Client: The target is COX assembly mitochondrial protein from Triparma laevis: MSSAADRKDTGRDGRLNYSNQAEHALRKELSEIAKTACKENSVALGDCARKEGILVVFKCRKEKDALNSCLNVFTNEKAFEEYKQKRALELSQK

The starting antibody Fv, numbered sequentially along each chain, is: VH: QVQLQESGPGLVEPSGTLSLTCAVSGGSISGSYAWTWVRQTPGTGLEWIGEIESSGSTKYNPSLKSRVTISVDKSKNQFSLKLSSVIAADTAAYYCARGLLFFNPFDYWGQGTLVTVSS VL: DIQMTQSPSSLSASVGDRVSITCRASQNVGSRLNWYQQKPGKAPKLLINAASYLRSGVPSRVSGSGSGTDFTLTISSLQSEDFATYYCQQDFYYPLTFGQGTKVEIK

Predicted complex (target, then binder):
Amino acid sequence: MSSAADRKDTGRDGRLNYSNQAEHALRKELSEIAKTACKENSVALGDCARKEGILVVFKCRKEKDALNSCLNVFTNEKAFEEYKQKRALELSQK
Amino acid sequence: QVQLQESGPGLVEPSGTLSLTCAVSGGSISGSYAWTWVRQTPGTGLEWIGEIESSGSTKYNPSLKSRVTISVDKSKNQFSLKLSSVIAADTAAYYCARGLLFFNPFDYWGQGTLVTVSS
Amino acid sequence: DIQMTQSPSSLSASVGDRVSITCRASQNVGSRLNWYQQKPGKAPKLLINAASYLRSGVPSRVSGSGSGTDFTLTISSLQSEDFATYYCQQDFYYPLTFGQGTKVEIK
Repeated sequence: MSSAADRKDTGRDGRLNYSNQAEHALRKELSEIAKTACKENSVALGDCARKEGILVVFKCRKEKDALNSCLNVFTNEKAFEEYKQKRALELSQK
Repeated sequence: QVQLQESGPGLVEPSGTLSLTCAVSGGSISGSYAWTWVRQTPGTGLEWIGEIESSGSTKYNPSLKSRVTISVDKSKNQFSLKLSSVIAADTAAYYCARGLLFFNPFDYWGQGTLVTVSS
Repeated sequence: DIQMTQSPSSLSASVGDRVSITCRASQNVGSRLNWYQQKPGKAPKLLINAASYLRSGVPSRVSGSGSGTDFTLTISSLQSEDFATYYCQQDFYYPLTFGQGTKVEIK
């Protein structure tokens, strides 16, 4: 039947526990959501990189920082815990 | 710049079917988005109707589920709403909107279209 | 369904005032709370997602805070373009639900 490693459960502070394999998959899913959400920032960095060439590290820091800030909103540890909780709710609701 | 635009009849007879289309321009309907319908009535505020992914997968508000169909046409870059068996309470401004899958902030909205159910 | 209750339902304020609007969720929604501004005859405009992340192009006088069940939108120095109706919306539980709105009027 189920193993302890595959069983979902909530920890003391309400966090869900998944197997390492499932967490990796969920982090990849959340990363794709973040890339989608931050596409405009990604395009802006890409445009700057094409314009500046080898100077991208120096000339495109604003664009890079804006992209990283956007991505972090969706992928930080709190967001990941909320993502796991929402995915668990959808499974329990069938 | 992504833009969404609703179209469809503004007047529907009771027991008829409300049918709207949302045209997406300046961006592709394909991708990890929740293409969404929201309505707003003068007295009840904003109500989420449902959403569709480009794959065709849908989620509907349980309050409307038996009467609502949302569909997507990737070749036309459009998605649509049908609401059957309409009543006066379905009179509202109808908006289409783009959200993310799972986390649904609606970052682009159509301008809205008023649909009146009138006898 | 998650009920989202805003307070106040309306308020009158002058340019330069600090205003705060609260939103309470009937269950814990974590940080999954968005704020919108709507002017008459227009669609809502997204101001803030994830409780506190300010969208590009939104003035820094607008801010959001809170988590769990209690959330606040604050405008630190009200400007003429801020007179509008504000809505909160949770995106943790389906169906997605909105607050009833808070109308900010010129005094």

Consultant: All structures and binding changes here are computer predictions, not laboratory measurements.

Client: What does round 1 do with HC L101M, LC G30A and LC Y94E?

Consultant: HC Leu101 grazes the target's Ile33, LC Gly30 grazes its Glu82, and LC Tyr94 rests on its Lys86. Computed binding goes down. HC Met101 stays peripheral and LC Ala30 meets Glu82, but LC Glu94 sits near the target's Glu90, probably repelling it.

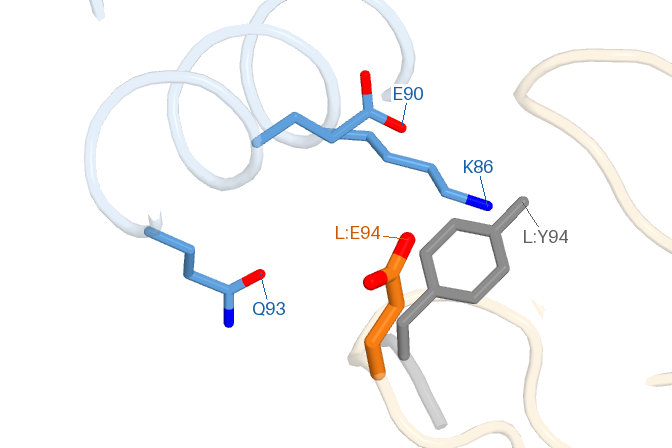
LC Y94E by target Lys86, Glu90 and Gln93, with the old side chain gray, the new orange and target residues blue. Dashes in these pictures mark polar contacts in a single prediction; some don't hold up in repeat predictions, and the text doesn't count them.

Client: And round 2, HC L100R and HC Y108D?

Consultant: HC Leu100 lies against target Thr36, Ala37 and Phe74, while HC Tyr108 hydrogen-bonds to Glu40. The variant comes out far behind in the prediction. HC Arg100 reaches Ile33 and Ala37 only, and HC Asp108 has no lasting contact. Charge likely suits this largely nonpolar patch poorly.

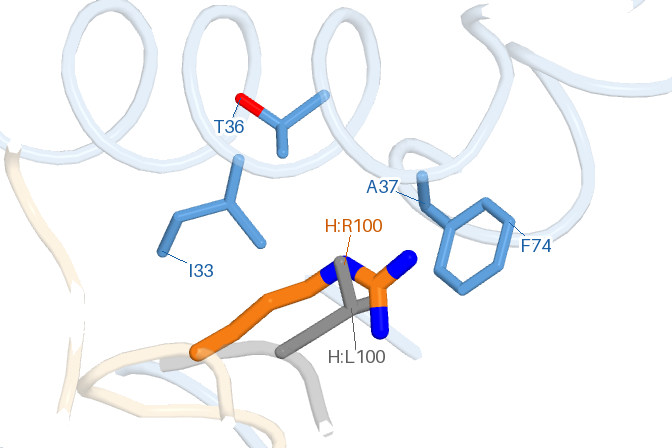
HC L100R with target Ile33, Thr36, Ala37 and Phe74.

Client: Round 3 pairs LC Y53W with LC F92V.

Consultant: LC Tyr53 covers target Cys70 and Val73; LC Phe92 spans Glu82, Gln85, Lys86 and Leu89. The pair is computed to be strongly unfavorable. LC Trp53 keeps only Val73, and LC Val92 merely brushes Lys86 and Leu89, apparently too short to cover that helix face.

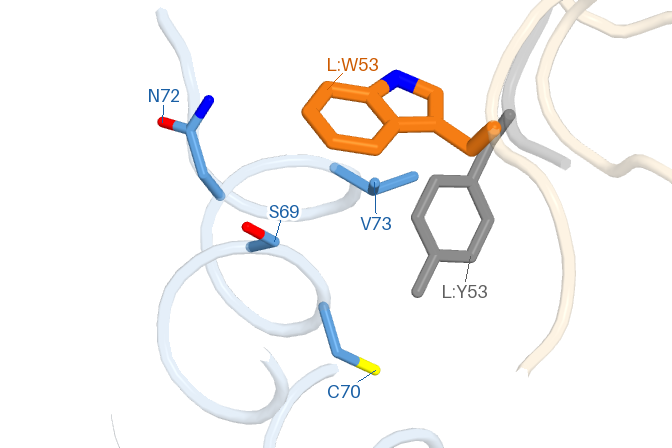
LC Y53W with target Ser69, Cys70, Asn72 and Val73.

Client: What about HC F102E, LC R32Q and LC F92M in round 4?

Consultant: HC Phe102 contacts target Tyr83, Arg87 and Glu90, its backbone bonding to Lys86. LC Arg32 forms a salt bridge with Glu82, and LC Phe92 lies along Glu82 to Leu89. This design is predicted to bind much more weakly. HC Glu102 keeps the backbone bond but brings negative charge near Glu90, LC Gln32 loses the bridge, and LC Met92 holds only Gln85 and Lys86. Each could contribute.

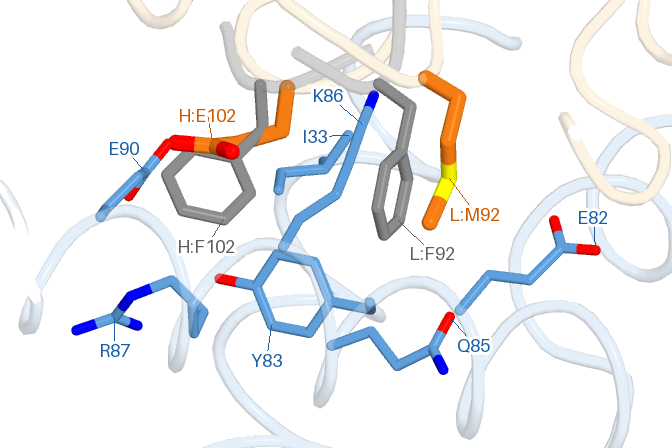
HC F102E and LC F92M around target Glu82, Tyr83, Gln85, Lys86, Arg87 and Glu90.

Client: Round 5 combines HC L101Y, LC G30A and LC F92S.

Consultant: HC Leu101 and LC Gly30 skim target Ile33 and Glu82 respectively, while LC Phe92 packs broadly around Lys86. Computed binding falls sharply. No reliable binding arrangement emerges, so contacts cannot explain it, though losing the LC Phe92 ring is a plausible cause.

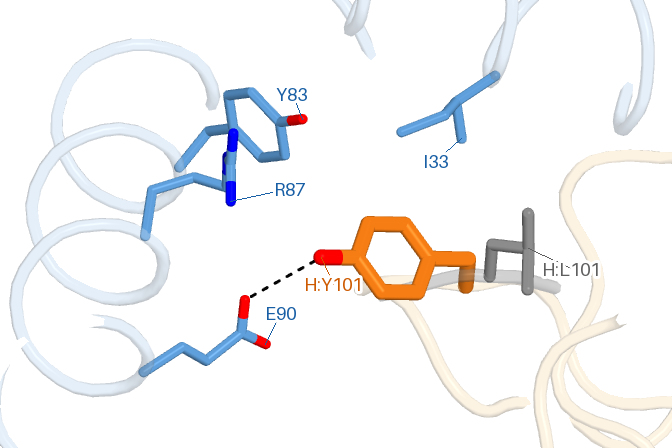
HC L101Y with target Ile33, Tyr83, Arg87 and Glu90.

Client: How does round 6 go, with HC L101F, HC F102N and LC F92W?

Consultant: HC Leu101 just reaches target Ile33, HC Phe102 sits on Tyr83, Arg87 and Glu90, and LC Phe92 stretches from Glu82 to Leu89. The variant comes out behind in the prediction. HC Phe101 remains marginal, HC Asn102 hydrogen-bonds to Glu90 but leaves Arg87, and LC Trp92 misses Leu89. The LC Arg32 salt bridge also disappears. The new polar contact seemingly cannot offset these losses.

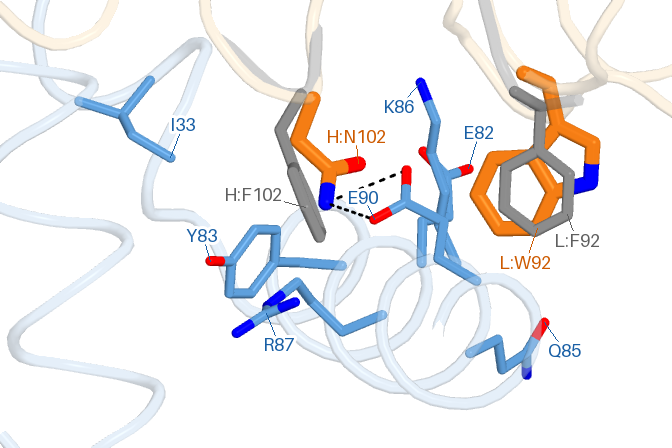
HC F102N and LC F92W around target Glu82, Tyr83, Gln85, Lys86, Arg87 and Glu90.

Client: Round 7 tries LC R32S and LC D91I.

Consultant: LC Arg32 pairs with target Glu82, and the LC Asp91 backbone bonds to Lys86. Together the substitutions are computed to be unfavorable. LC Ile91 preserves the backbone bond and LC Ser32 hydrogen-bonds to Glu82, but LC Ser31 loses a hydrogen bond there and LC Phe92 its packing. A looser hold on Glu82 may outweigh gains by the HC.

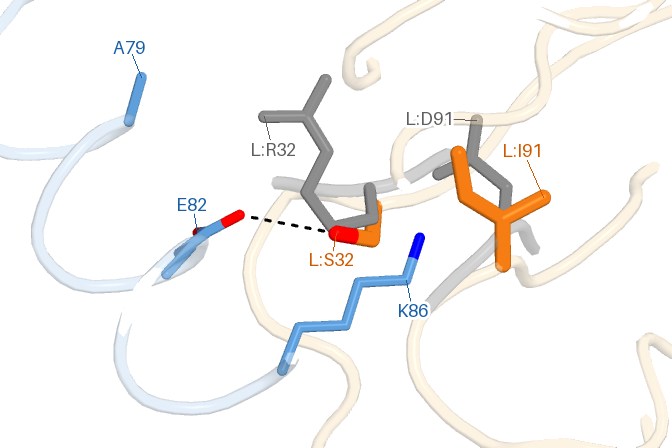
LC R32S and LC D91I with target Ala79, Glu82 and Lys86.

Client: What happens in round 8, with HC S32Y, HC E53R and HC K59N?

Consultant: HC Ser32 grazes target Thr36, HC Glu53 has no stable contact, and HC Lys59 brushes Glu90. Computed binding goes up, and this becomes the parent sequence. HC Tyr32 spreads over Glu32, Ile33 and Thr36, HC Arg53 forms a salt bridge with Glu90, and HC Asn59 makes no steady contact. HC Asn104 also gains a hydrogen bond to Lys86. Added packing and complementary charge probably help, though their shares are unknown.

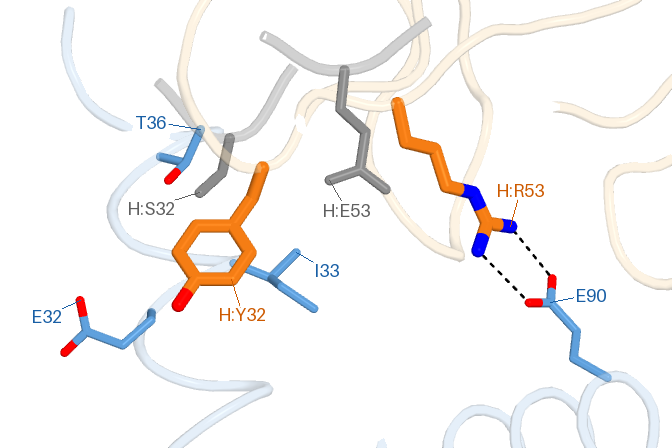
HC S32Y and HC E53R with target Glu32, Ile33, Thr36 and Glu90.

Client: Round 9 makes HC Y32S, HC R53E and LC F92L.

Consultant: HC Tyr32 covers target Glu32, Ile33 and Thr36, HC Arg53 pairs with Glu90, and LC Phe92 lies along Glu82 to Leu89. The variant is predicted to bind far more weakly. The reversions give up that HC packing and salt bridge, and LC Leu92 retains only Gln85, suggesting that hydrophobicity alone cannot replace the ring.

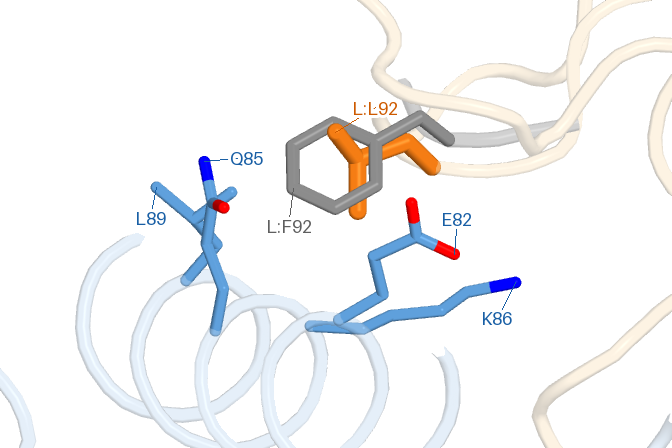
LC F92L with target Glu82, Gln85, Lys86 and Leu89.

Client: And HC R53F, HC L101S and LC G30Q in round 10?

Consultant: HC Arg53 bridges to target Glu90, while HC Leu101 and LC Gly30 lightly touch Ile33 and Glu82. The set is computed to be very unfavorable. HC Phe53 finds no partner and HC Ser101 stays marginal. LC Gln30 packs against Glu82 and hydrogen-bonds to Gln85, but HC Leu100, LC Phe92 and LC Tyr94 each shed packing. Those losses and the missing bridge likely dominate.

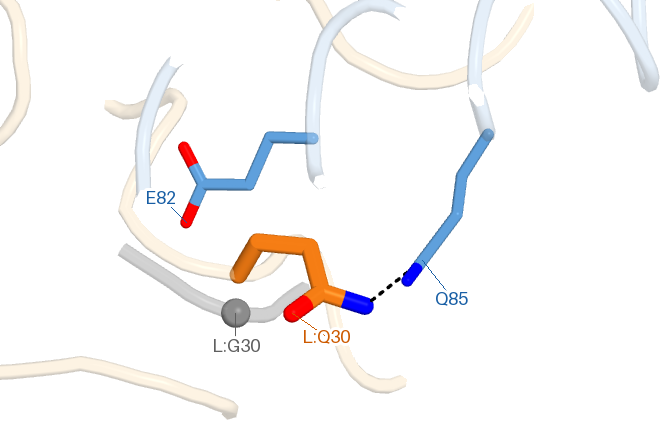
LC G30Q with target Glu82 and Gln85.

Client: Round 11 brings HC Y32L, LC R32D and LC Y93D.

Consultant: HC Tyr32 rests on target Glu32, Ile33 and Thr36, LC Arg32 pairs with Glu82, and LC Tyr93 contacts Leu89. Computed binding drops steeply. The model cannot place this variant with confidence, so any explanation is tentative, but aspartates would suit neither acidic Glu82 nor nonpolar Leu89.

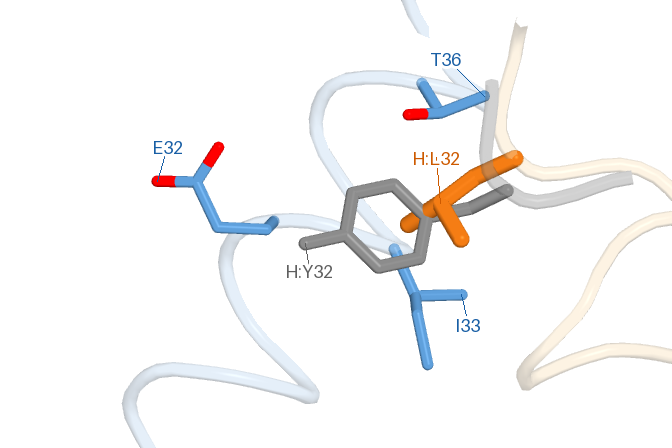
HC Y32L, overlaid on the parent's pose, with target Glu32, Ile33 and Thr36.

Client: What of round 12, HC Y108F, LC S31N and LC A50F?

Consultant: HC Tyr108 hydrogen-bonds to target Glu40, LC Ser31 bonds to Glu82 through backbone and side chain, and LC Ala50 skims Val73. The design comes out behind in the prediction. LC Phe50 gains packing on Val73 and Phe74, but HC Phe108 loses Glu40 and LC Asn31 keeps only the backbone bond. HC Phe102 and HC Asn104 also release Lys86. The lost hydrogen bonds may matter more than the added packing.

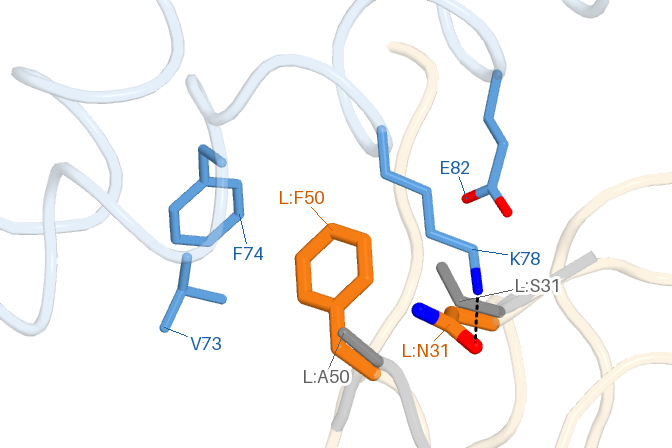
LC S31N and LC A50F with target Val73, Phe74, Lys78 and Glu82.

Client: Round 13 pairs HC F102Y with LC R32Y.

Consultant: HC Phe102 lies on target Tyr83, Arg87 and Glu90, bonding to Lys86 by its backbone; LC Arg32 bridges to Glu82. The pair is predicted to bind more tightly and is carried forward. HC Tyr102 lacks that backbone bond but keeps the packing and adds Glu29, while LC Tyr32 lies against Glu82 and Lys86. Broader aromatic coverage may explain the gain, which comes despite losing the salt bridge.

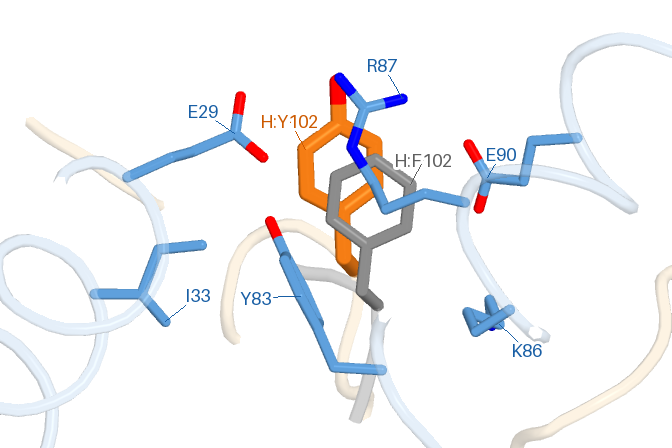
HC F102Y with target Glu29, Ile33, Tyr83, Lys86, Arg87 and Glu90.

Client: Round 14 has HC S54D, HC P105M and LC Y32R.

Consultant: HC Ser54 and HC Pro105 make no steady contact, while LC Tyr32 touches target Glu82 and Lys86. The combination is computed to be favorable, giving a new parent sequence. HC Met105 reaches Phe74, LC Arg32 restores the Glu82 bridge, and HC Asp54 stays unengaged. HC Thr58 and HC Asn104 gain hydrogen bonds to Lys94 and Lys86 respectively. Extra nonpolar contact and these polar links plausibly act together.

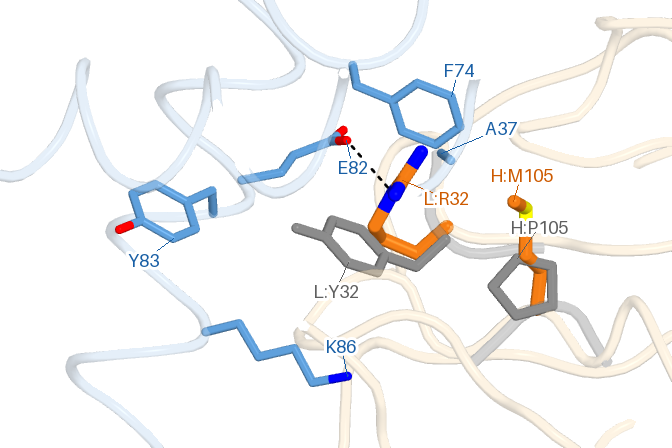
LC Y32R and HC P105M with target Ala37, Phe74, Glu82, Tyr83 and Lys86.

Client: And round 15, HC T58S and LC S31T?

Consultant: The HC Thr58 backbone bonds to target Lys94, and LC Ser31 hydrogen-bonds to Glu82. Computed binding is essentially unchanged, so the parent sequence stays. LC Thr31 preserves the Glu82 bonds and adds Lys78, while HC Ser58 only brushes Lys94. The small changes may cancel.

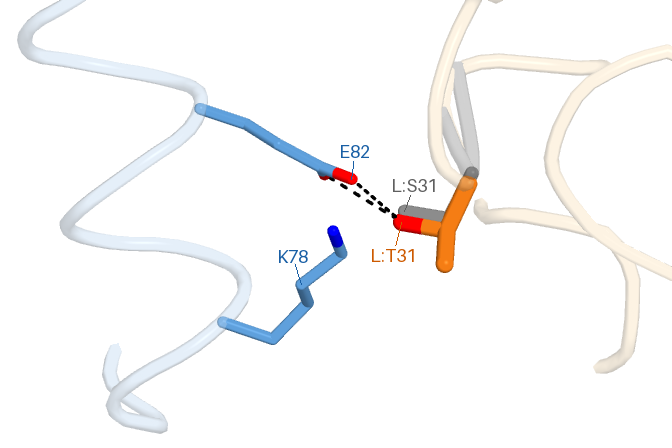
LC S31T with target Lys78 and Glu82.

Client: Round 16 tries HC Y32F, HC N104R and LC Y53W.

Consultant: HC Tyr32 covers target Glu32, Ile33 and Thr36, HC Asn104 bonds to Lys86, and LC Tyr53 contacts Cys70 and Val73. The variant is predicted to bind more weakly. HC Phe32 packs as before, but HC Arg104 puts positive charge beside Lys86, and LC Trp53 again loses Cys70. The Glu90 salt bridge and the bonds to Lys94 also vanish. Repulsion at Lys86 is one likely contributor.

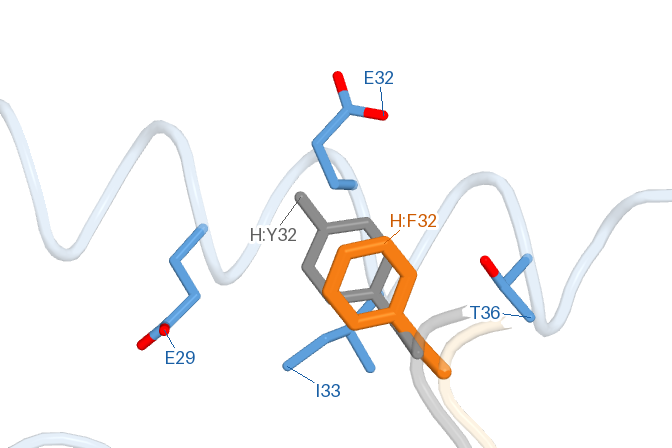
HC Y32F with target Glu29, Glu32, Ile33 and Thr36.

Client: Which design is best overall?

Consultant: The one from round 14, which comes out far ahead of the start in the prediction, with a confidently modelled interface. It carries HC S32Y, E53R, S54D, K59N, F102Y and P105M, with the original LC: VH: QVQLQESGPGLVEPSGTLSLTCAVSGGSISGYYAWTWVRQTPGTGLEWIGEIRDSGSTNYNPSLKSRVTISVDKSKNQFSLKLSSVIAADTAAYYCARGLLYFNMFDYWGQGTLVTVSS VL: DIQMTQSPSSLSASVGDRVSITCRASQNVGSRLNWYQQKPGKAPKLLINAASYLRSGVPSRVSGSGSGTDFTLTISSLQSEDFATYYCQQDFYYPLTFGQGTKVEIK

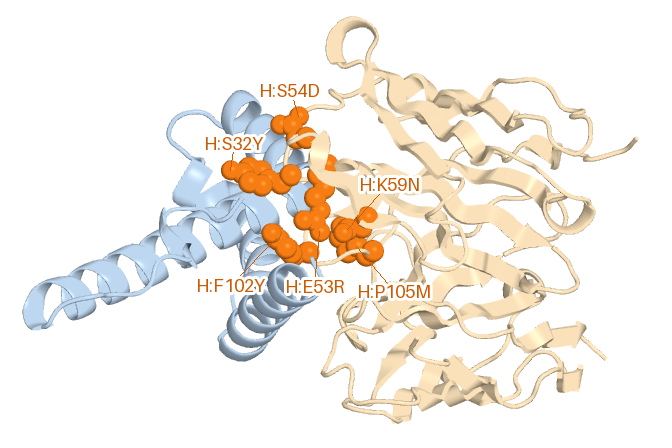
The final complex, with the target pale blue, the binder pale orange and side chains differing from the start as orange spheres.

Client: What does this target want from a binder?

Consultant: Every round changes several residues, so single-position lessons are inferences. The predictions favor nonpolar cover over the target's Ile33, Thr36, Ala37 and Phe74, supplied by an aromatic at HC 32, HC Leu100, HC Phe103 and HC Met105. They also favor rings along the helix from Glu82 to Glu90, notably HC Tyr102 and LC Phe92, with LC Tyr93 and LC Tyr94 alongside. LC Tyr53 covers Cys70 and Val73.

The target's acids are matched by HC Arg53 at Glu90, the HC Tyr108 hydroxyl at Glu40, and a small hydroxyl side chain at LC 31 plus LC Arg32 at Glu82, though tyrosine at LC 32 also appears workable. Lys86 takes hydrogen bonds from HC Asn104 and the binder's backbone.

The predictions argue against acids near target Glu82 or Glu90, positive charge beside Lys86, and charge at HC 100. Every variant replacing LC Phe92, LC Tyr53, LC Gly30 or HC Leu101 also comes out behind in the prediction, although the contacts give little reason for the last two.